Scientist: The target is a DUF5991 domain-containing protein from Vibrio: MNWILGILLSASFASSASVSNEWDGTYGCELDMGKSNSGLNTWSEYELKIENNSCSLTILGFQTNENIMCQSQLVDGTLNILFASYADGSFKNLYGVQVYKVNENLVQLTKENNEILTEWKSLWPGEPVSRRHKCFDKS

The starting binder is this nanobody: DVQLQASGGGSVQAGGSLRLSCVASQNVFSNNRAGWYRQVPGSQRERVALIRKDKTFYAGSVEGRFTISRDNAKNSIYLQMNNLKPEDSAVYYCRAQDGNEYWGQGTQVTVSS

Predicted starting complex, target first:
């Protein structure tokens, strides 16, 4: 495994043909997530930048500051945002924890009537946020 | 590079008003996410108001009292704060995001009872 060929991960780059210029751009999503136990409003903001089959995702929020590098993969009209690494090339967050595996699906986007439907996967922040709702829109 | 300068803070009594200004050294507010955030020492920073495209968002605690606006000709955003309460006391930071992230250095707002 580990000496082997960054394996299927490297071979998966052949899927670059699955992403079109249609999704290239910058997208934003802003969430209000209720109050903390201390009575402060909790919040998150996402910025997703897509260029061909690569992307970056910045997450800033109440107790969150993450910079994620990702891959985008279009399958049957659904754009999948897949974890690649953090911005520093690490697979572990600032606390030394590996929260996501390489190629883990973070969030899915689908275009519907000039709007974007967001389906949260591993990035789902929990209630009160719906797993499927309108959130990301093009900036 | 790009610098944001926040100003307009001060001391007021409850029920008073203040207007915060944030001026950028370059045109970074047009069509980009921009907003105001506040922090009390020892606490987490919270979002107060945000403007992106033609949409605005407000924290529930300030909705109806605070208004964010943008003046692209002056490379500026503003926060009009009305009917101020002691719990609005904080350092207020402006922010712009155009792929890169820029923060102002903050302006203190103090509301006394």
């Amino acid at each position: 495994m580990n000496w082997i060929l960054g394996i299927l991960l490297s071979a998966s780059f052949a899927s670059s043909a699955s992403v079109s210029n249609e999704w290239d751009g910058t997208y934003g999503c802003e969430l209000d997530m209720g109050k903390s136990n201390s009575g402060l409003n909790t919040w998150s903001e996402y910025e997703l930048k897509i260029e061909n089959n690569s992307c970056s995702l910045t997450i800033l929020g109440f107790q969150t500051n993450e910079n994620i590098m990702c891959q985008s993969q279009l399958v049957d009209g659904t754009l999948n945002i897949l974890f690649a690494s953090y911005a520093d090339g690490s697979f572990k967050n600032l606390y030394g924890v590996q929260v996501y595996k390489v190629n883990e699906n973070l969030v899915q986007l689908t275009k519907e009537n000039n709007e974007i439907l967001t389906e949260w996967k591993s990035l789902w922040p929990g209630e009160p946020v719906s797993r499927r709702h309108k959130c990301f829109d093009k900036s | 590079d790009v610098q944001l300068q926040a100003s307009g803070g001060g001391s007021v009594q409850a029920g008073g008003s203040l207007r915060l200004s944030c001026v950028a050294s370059q045109n970074v507010f047009s069509n980009n996410r921009a907003g105001w955030y506040r922090q009390v020492p020892g606490s987490q920073r919270e979002r107060v108001a945000l403007i992106r495209k033609d949409k605005t968002f407000y924290a529930g605690s300030v909705e109806g009292r605070f208004t964010i606006s943008r003046d692209n000709a002056k490379n500026s955003i503003y926060l009009q704060m009305n009917n101020l309460k002691p719990e609005d006391s904080a350092v207020y930071y402006c922010r712009a995001q155009d792929g890169n992230e820029y923060w102002g250095q903050g302006t203190q707002v103090t509301v006394s009872s």

Where does it sit?

Colleague: Numbering each chain sequentially, it covers strands carrying the target's acidic E30, D32, E45 and E47, beside W43 and L60, and reaches the target loop at D137 to S139. The binder presents R33 from CDR1, R52 from CDR2, R95 from CDR3, and framework residues including Y37 and R47. All structures and outcomes here are computed, not measured.

Scientist: Are the binder mutations R33->G, A59->S and G99->E together likely to strengthen binding?

Colleague: No, they are predicted to weaken it greatly. Glycine removes R33's salt bridge to target E30, packing against target E45 and hydrogen bond to the target's Y46 backbone. The other two positions only graze the target, though their share isn't separable.

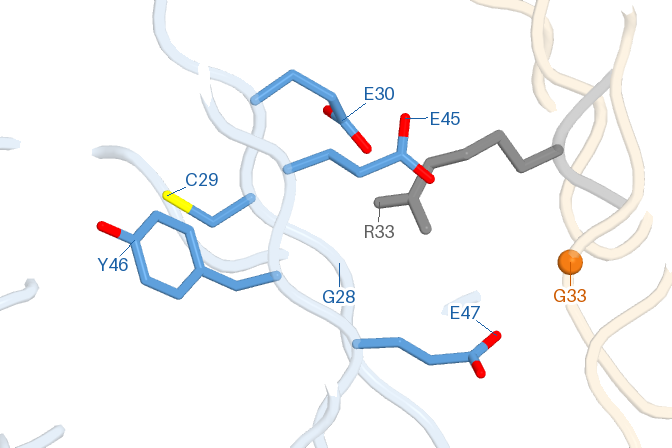
R33->G near target E30, E45 and Y46, with the old side chain gray, the new orange and target residues blue. In every panel, a dashed line is a polar contact in that particular model; a bond that most other predictions lack is treated as absent in the text.

Scientist: Would you expect L50->E, K55->N and F57->N to bind less well than the parent sequence, our best so far?

Colleague: Yes, much weaker binding is expected. In CDR2, L50 rests against target E30 and E45, and K55 pairs with target D137. Adding an acid while removing a positive charge plausibly suits this acidic surface poorly.

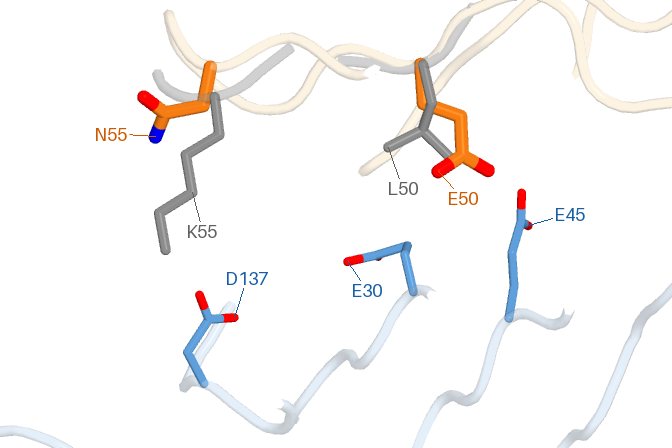
L50->E and K55->N, overlaid on the parent's pose, with target E30, E45 and D137.

Scientist: Which way does binding move with R52->M, F57->N and R95->K?

Colleague: Sharply downward, in the prediction. Binder R52 bridges target E30 and D137, which uncharged methionine cannot do. Lysine keeps R95's charge but may not reach target E45 as well. No single mutation can be blamed.

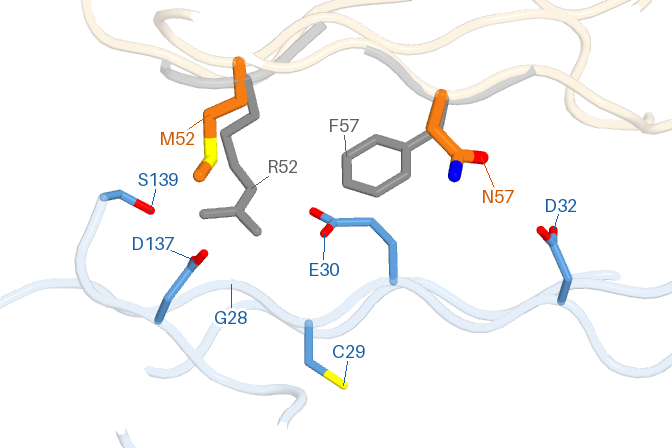
R52->M and F57->N, overlaid on the parent's pose, with target G28, E30 and D137.

Scientist: How does L50->G alone affect affinity?

Colleague: Predicted affinity decreases. Glycine removes the side chain lying against target E30 and E45, and the mutant has no reliable placement. In this parent sequence, that packing may help seat the binder.

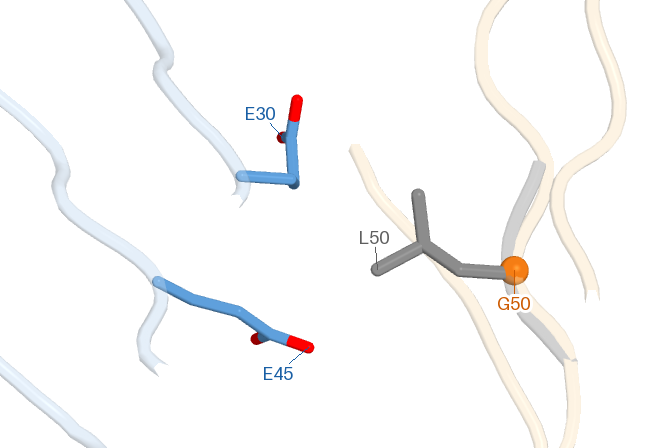
L50->G, overlaid on the parent's pose, with target E30 and E45.

Scientist: Is R33->K likely to strengthen binding?

Colleague: No, it is predicted to weaken it. The charge survives, so charge alone seems insufficient. Arginine's longer, branched end can probably engage target E30 and the Y46 backbone together in a way lysine cannot.

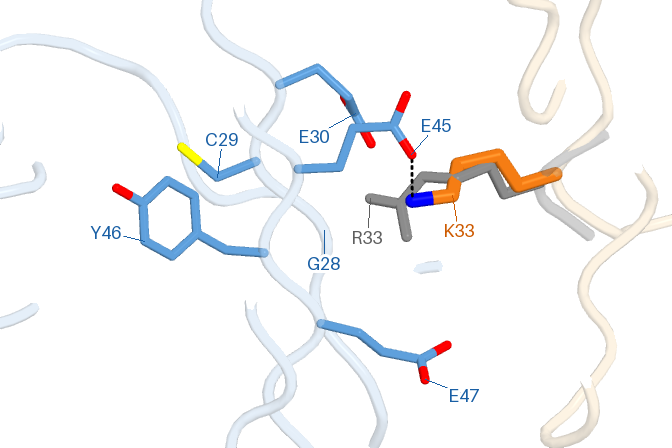
R33->K beside target E30, E45 and Y46.

Scientist: Would you anticipate weaker binding from K53->Q, F57->L and G99->L?

Colleague: Yes, weaker binding is predicted. Binder K53 hydrogen-bonds to the target's K138 backbone and leans on target S139, while the other two positions make only glancing contact. With no dependable mutant structure, the cause stays open.

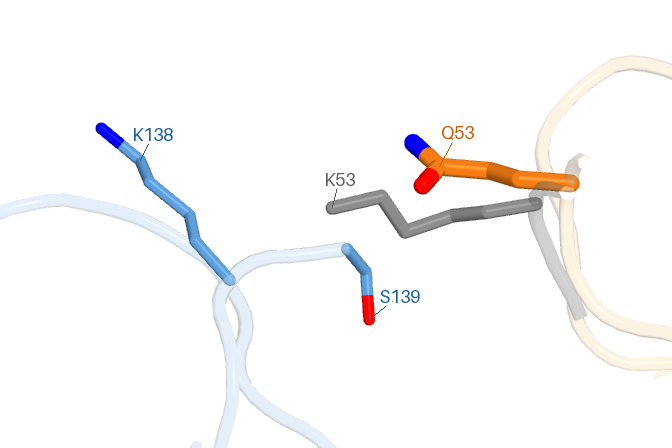
K53->Q, overlaid on the parent's pose, with target K138 and S139.

Scientist: In which direction do F57->I and R95->D take binding?

Colleague: Modelled binding falls steeply. Binder R95 forms a salt bridge with target E45 and lies against target L60. Aspartate reverses the charge and probably repels that glutamate, though the isoleucine may also contribute.

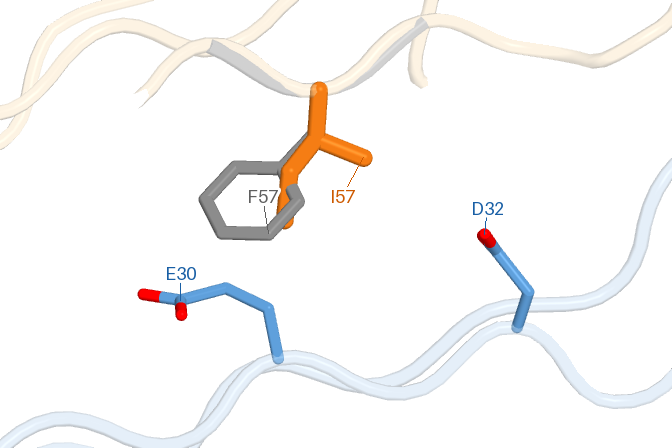
F57->I, overlaid on the parent's pose, with target E30 and D32.

Scientist: What does R95->S do to affinity?

Colleague: Computed affinity decreases. Serine is neutral and short, so it is unlikely to replace either the pairing with target E45 or the packing with target L60. This single mutation shows the arginine matters in itself.

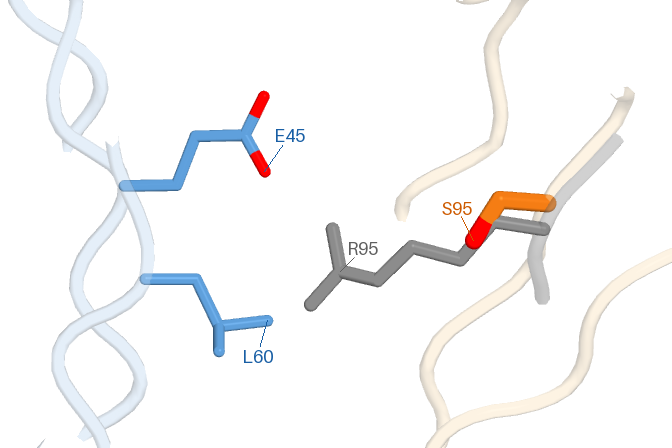
R95->S beside target E45 and L60.

Scientist: Are T56->I, F57->Y and Q97->S likely to strengthen binding?

Colleague: Yes, stronger binding is predicted, and this mutant becomes the parent sequence. Where F57 only brushes target E30, tyrosine packs against it and adds a hydrogen bond, a plausible source of the gain, though not an isolated one. Position 56 has no lasting contact either way, and serine here gives up Q97's hydrogen bond and packing with target E47.

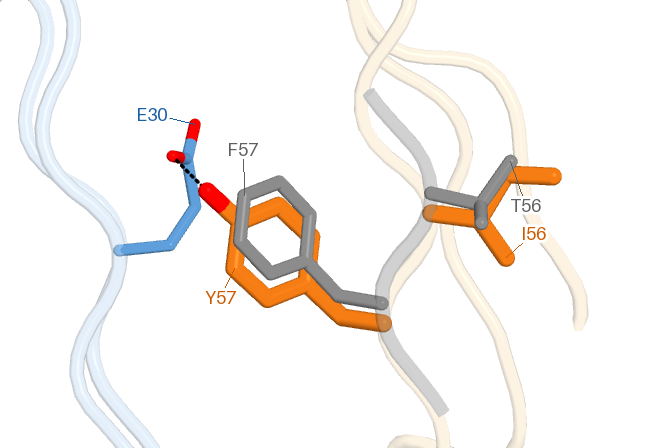
F57->Y and T56->I with target E30.

Scientist: Should L50->R bind less well than this new parent sequence?

Colleague: Yes, far weaker binding is expected, although the leucine it replaces touches acidic target E30. A long cation may crowd the binder's other arginines, so an acidic neighbor doesn't guarantee that positive charge helps.

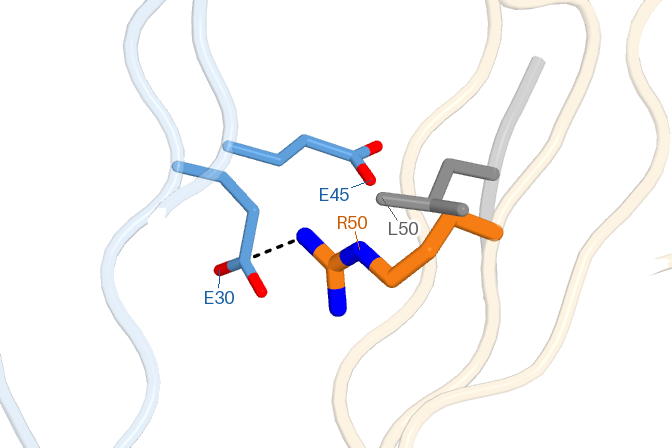
L50->R beside target E30 and E45.

Scientist: Which way does binding go with K53->N and E101->D?

Colleague: Upward: predicted binding improves, and both mutations join the parent sequence. Asparagine keeps the hydrogen bond to the target's K138 backbone and the packing with target S139. In CDR3, residue 101 skims target L60 before and after. The contacts don't explain the gain.

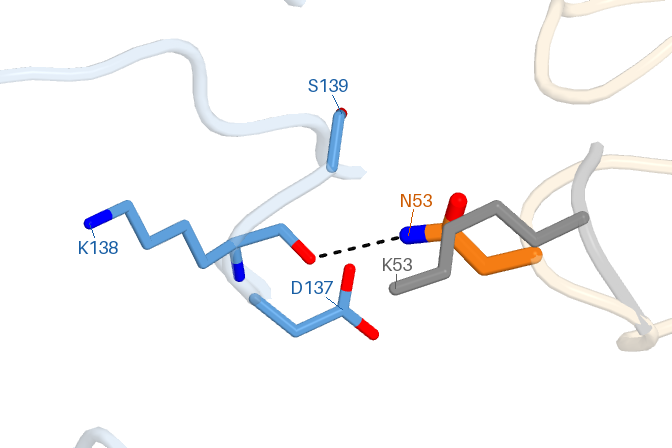
K53->N beside target D137, K138 and S139.

Scientist: What is the effect of R52->S on affinity?

Colleague: Predicted affinity drops greatly. Binder R52 pairs with target E30 and D137 and hydrogen-bonds to the target's G28 backbone, tying strand to loop. Serine presumably lacks both the reach and the charge.

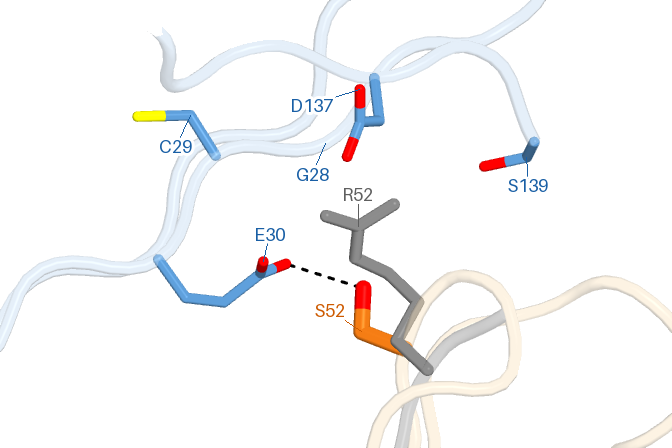
R52->S beside target G28, E30 and D137.

Scientist: Are Y58->E and D101->N likely to strengthen binding?

Colleague: No, they are predicted to be about neutral, so neither is kept. Position 58 loses a faint touch with target D32, position 101 still skims target L60, and binder R52 gains a hydrogen bond to target S139. Both mutated positions look peripheral.

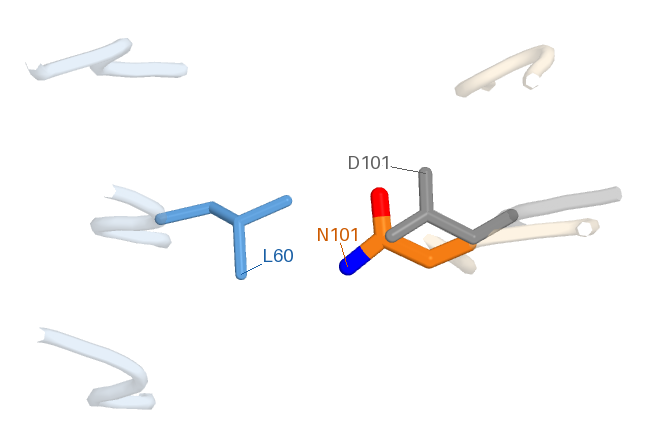
D101->N beside target L60.

Scientist: Would you expect R33->N, L50->H and Y58->Q to bind less well?

Colleague: Yes, much weaker binding is predicted. In this parent sequence R33 forms salt bridges with both target E30 and E45, which asparagine cannot supply. Histidine may also fit poorly where L50 meets target E30, but the effects can't be separated.

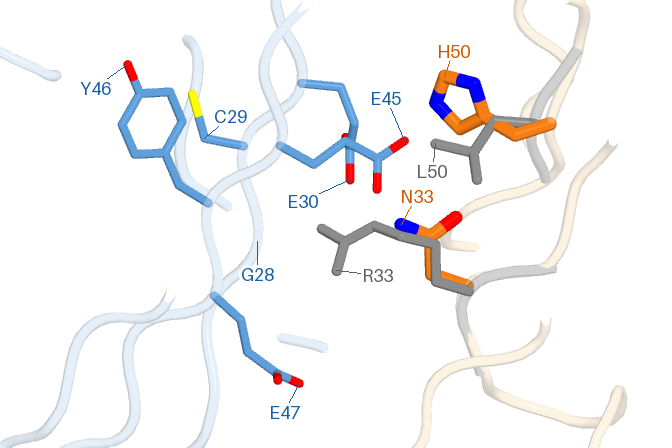
R33->N and L50->H, overlaid on the parent's pose, with target E30, E45 and Y46.

Scientist: Where does binding go with R52->H, N53->E and A59->T?

Colleague: Far downward, as modelled. Histidine is shorter than arginine and mostly neutral, so the bridges to target E30 and D137 probably go. Glutamate adds negative charge near that same aspartate, and threonine adds bulk where A59 now meets target N41. Any of these could contribute.

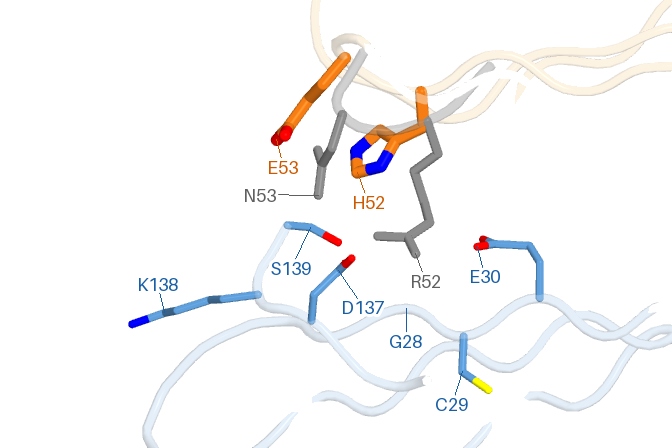
R52->H and N53->E, overlaid on the parent's pose, with target E30, D137 and K138.

Scientist: How does R33->L affect affinity?

Colleague: Computed affinity decreases sharply. Leucine offers bulk, but its side chain can neither pair with target E30 and E45 nor hydrogen-bond to the target's Y46 backbone. Those polar contacts seem to be what the position needs.

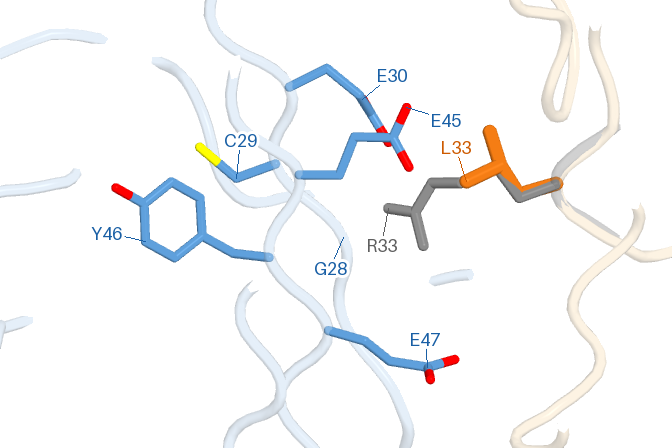
R33->L beside target E30, E45 and Y46.

Scientist: Is L50->G likely to strengthen binding in the current parent sequence?

Colleague: Yes, stronger binding is predicted, and the mutation is kept. Position 50 loses contact with target E30, as do R52's packing and Y57's hydrogen bond. Meanwhile binder R33 packs against that glutamate, binder K55 forms a salt bridge with it, and binder Y37 settles against target E45. The same mutation hurts the starting design, so context matters. Perhaps the intervening mutations hold the binder well enough for neighbors to use the vacated space.

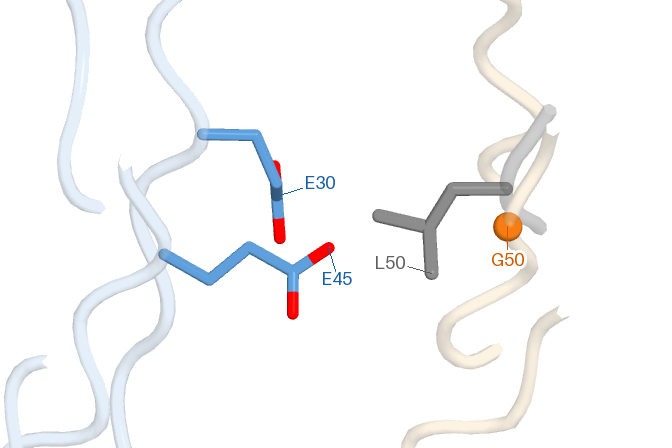
L50->G beside target E30 and E45.

Scientist: Which design is best overall?

Colleague: The one carrying L50->G, K53->N, T56->I, F57->Y, Q97->S and E101->D: DVQLQASGGGSVQAGGSLRLSCVASQNVFSNNRAGWYRQVPGSQRERVAGIRNDKIYYAGSVEGRFTISRDNAKNSIYLQMNNLKPEDSAVYYCRASDGNDYWGQGTQVTVSS

It is predicted to bind far better than the start, with a confidently modelled interface in which binder S97 does hydrogen-bond to target E47.

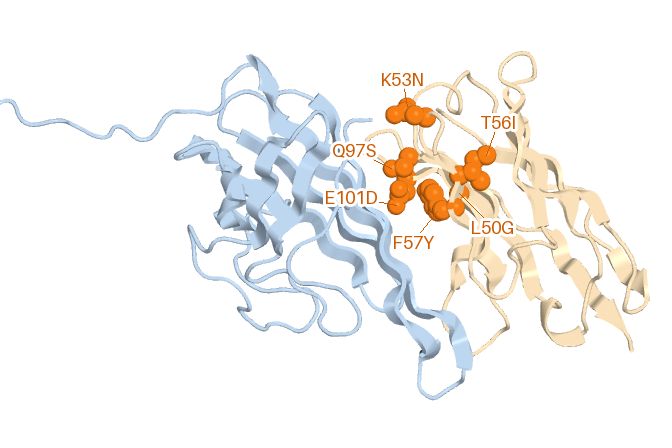
The final complex, with the target pale blue, the binder pale orange and side chains differing from the start as orange spheres.

Scientist: So what does this target want from a binder?

Colleague: The predictions favor arginines at binder positions 33, 52 and 95, meeting target E30, E45 and D137, with the first two also bonding to backbone. Framework Y37 and R47 cover target W43 and E45, though no mutant tests them. Tyrosine at 57 and asparagine at 53 are favored, each as part of a group of mutations. Glycine at 50 helps only in the improved background. The predictions argue against replacing those three arginines, even with lysine at 33, against acids facing the target's acids, and against a large charged side chain at 50.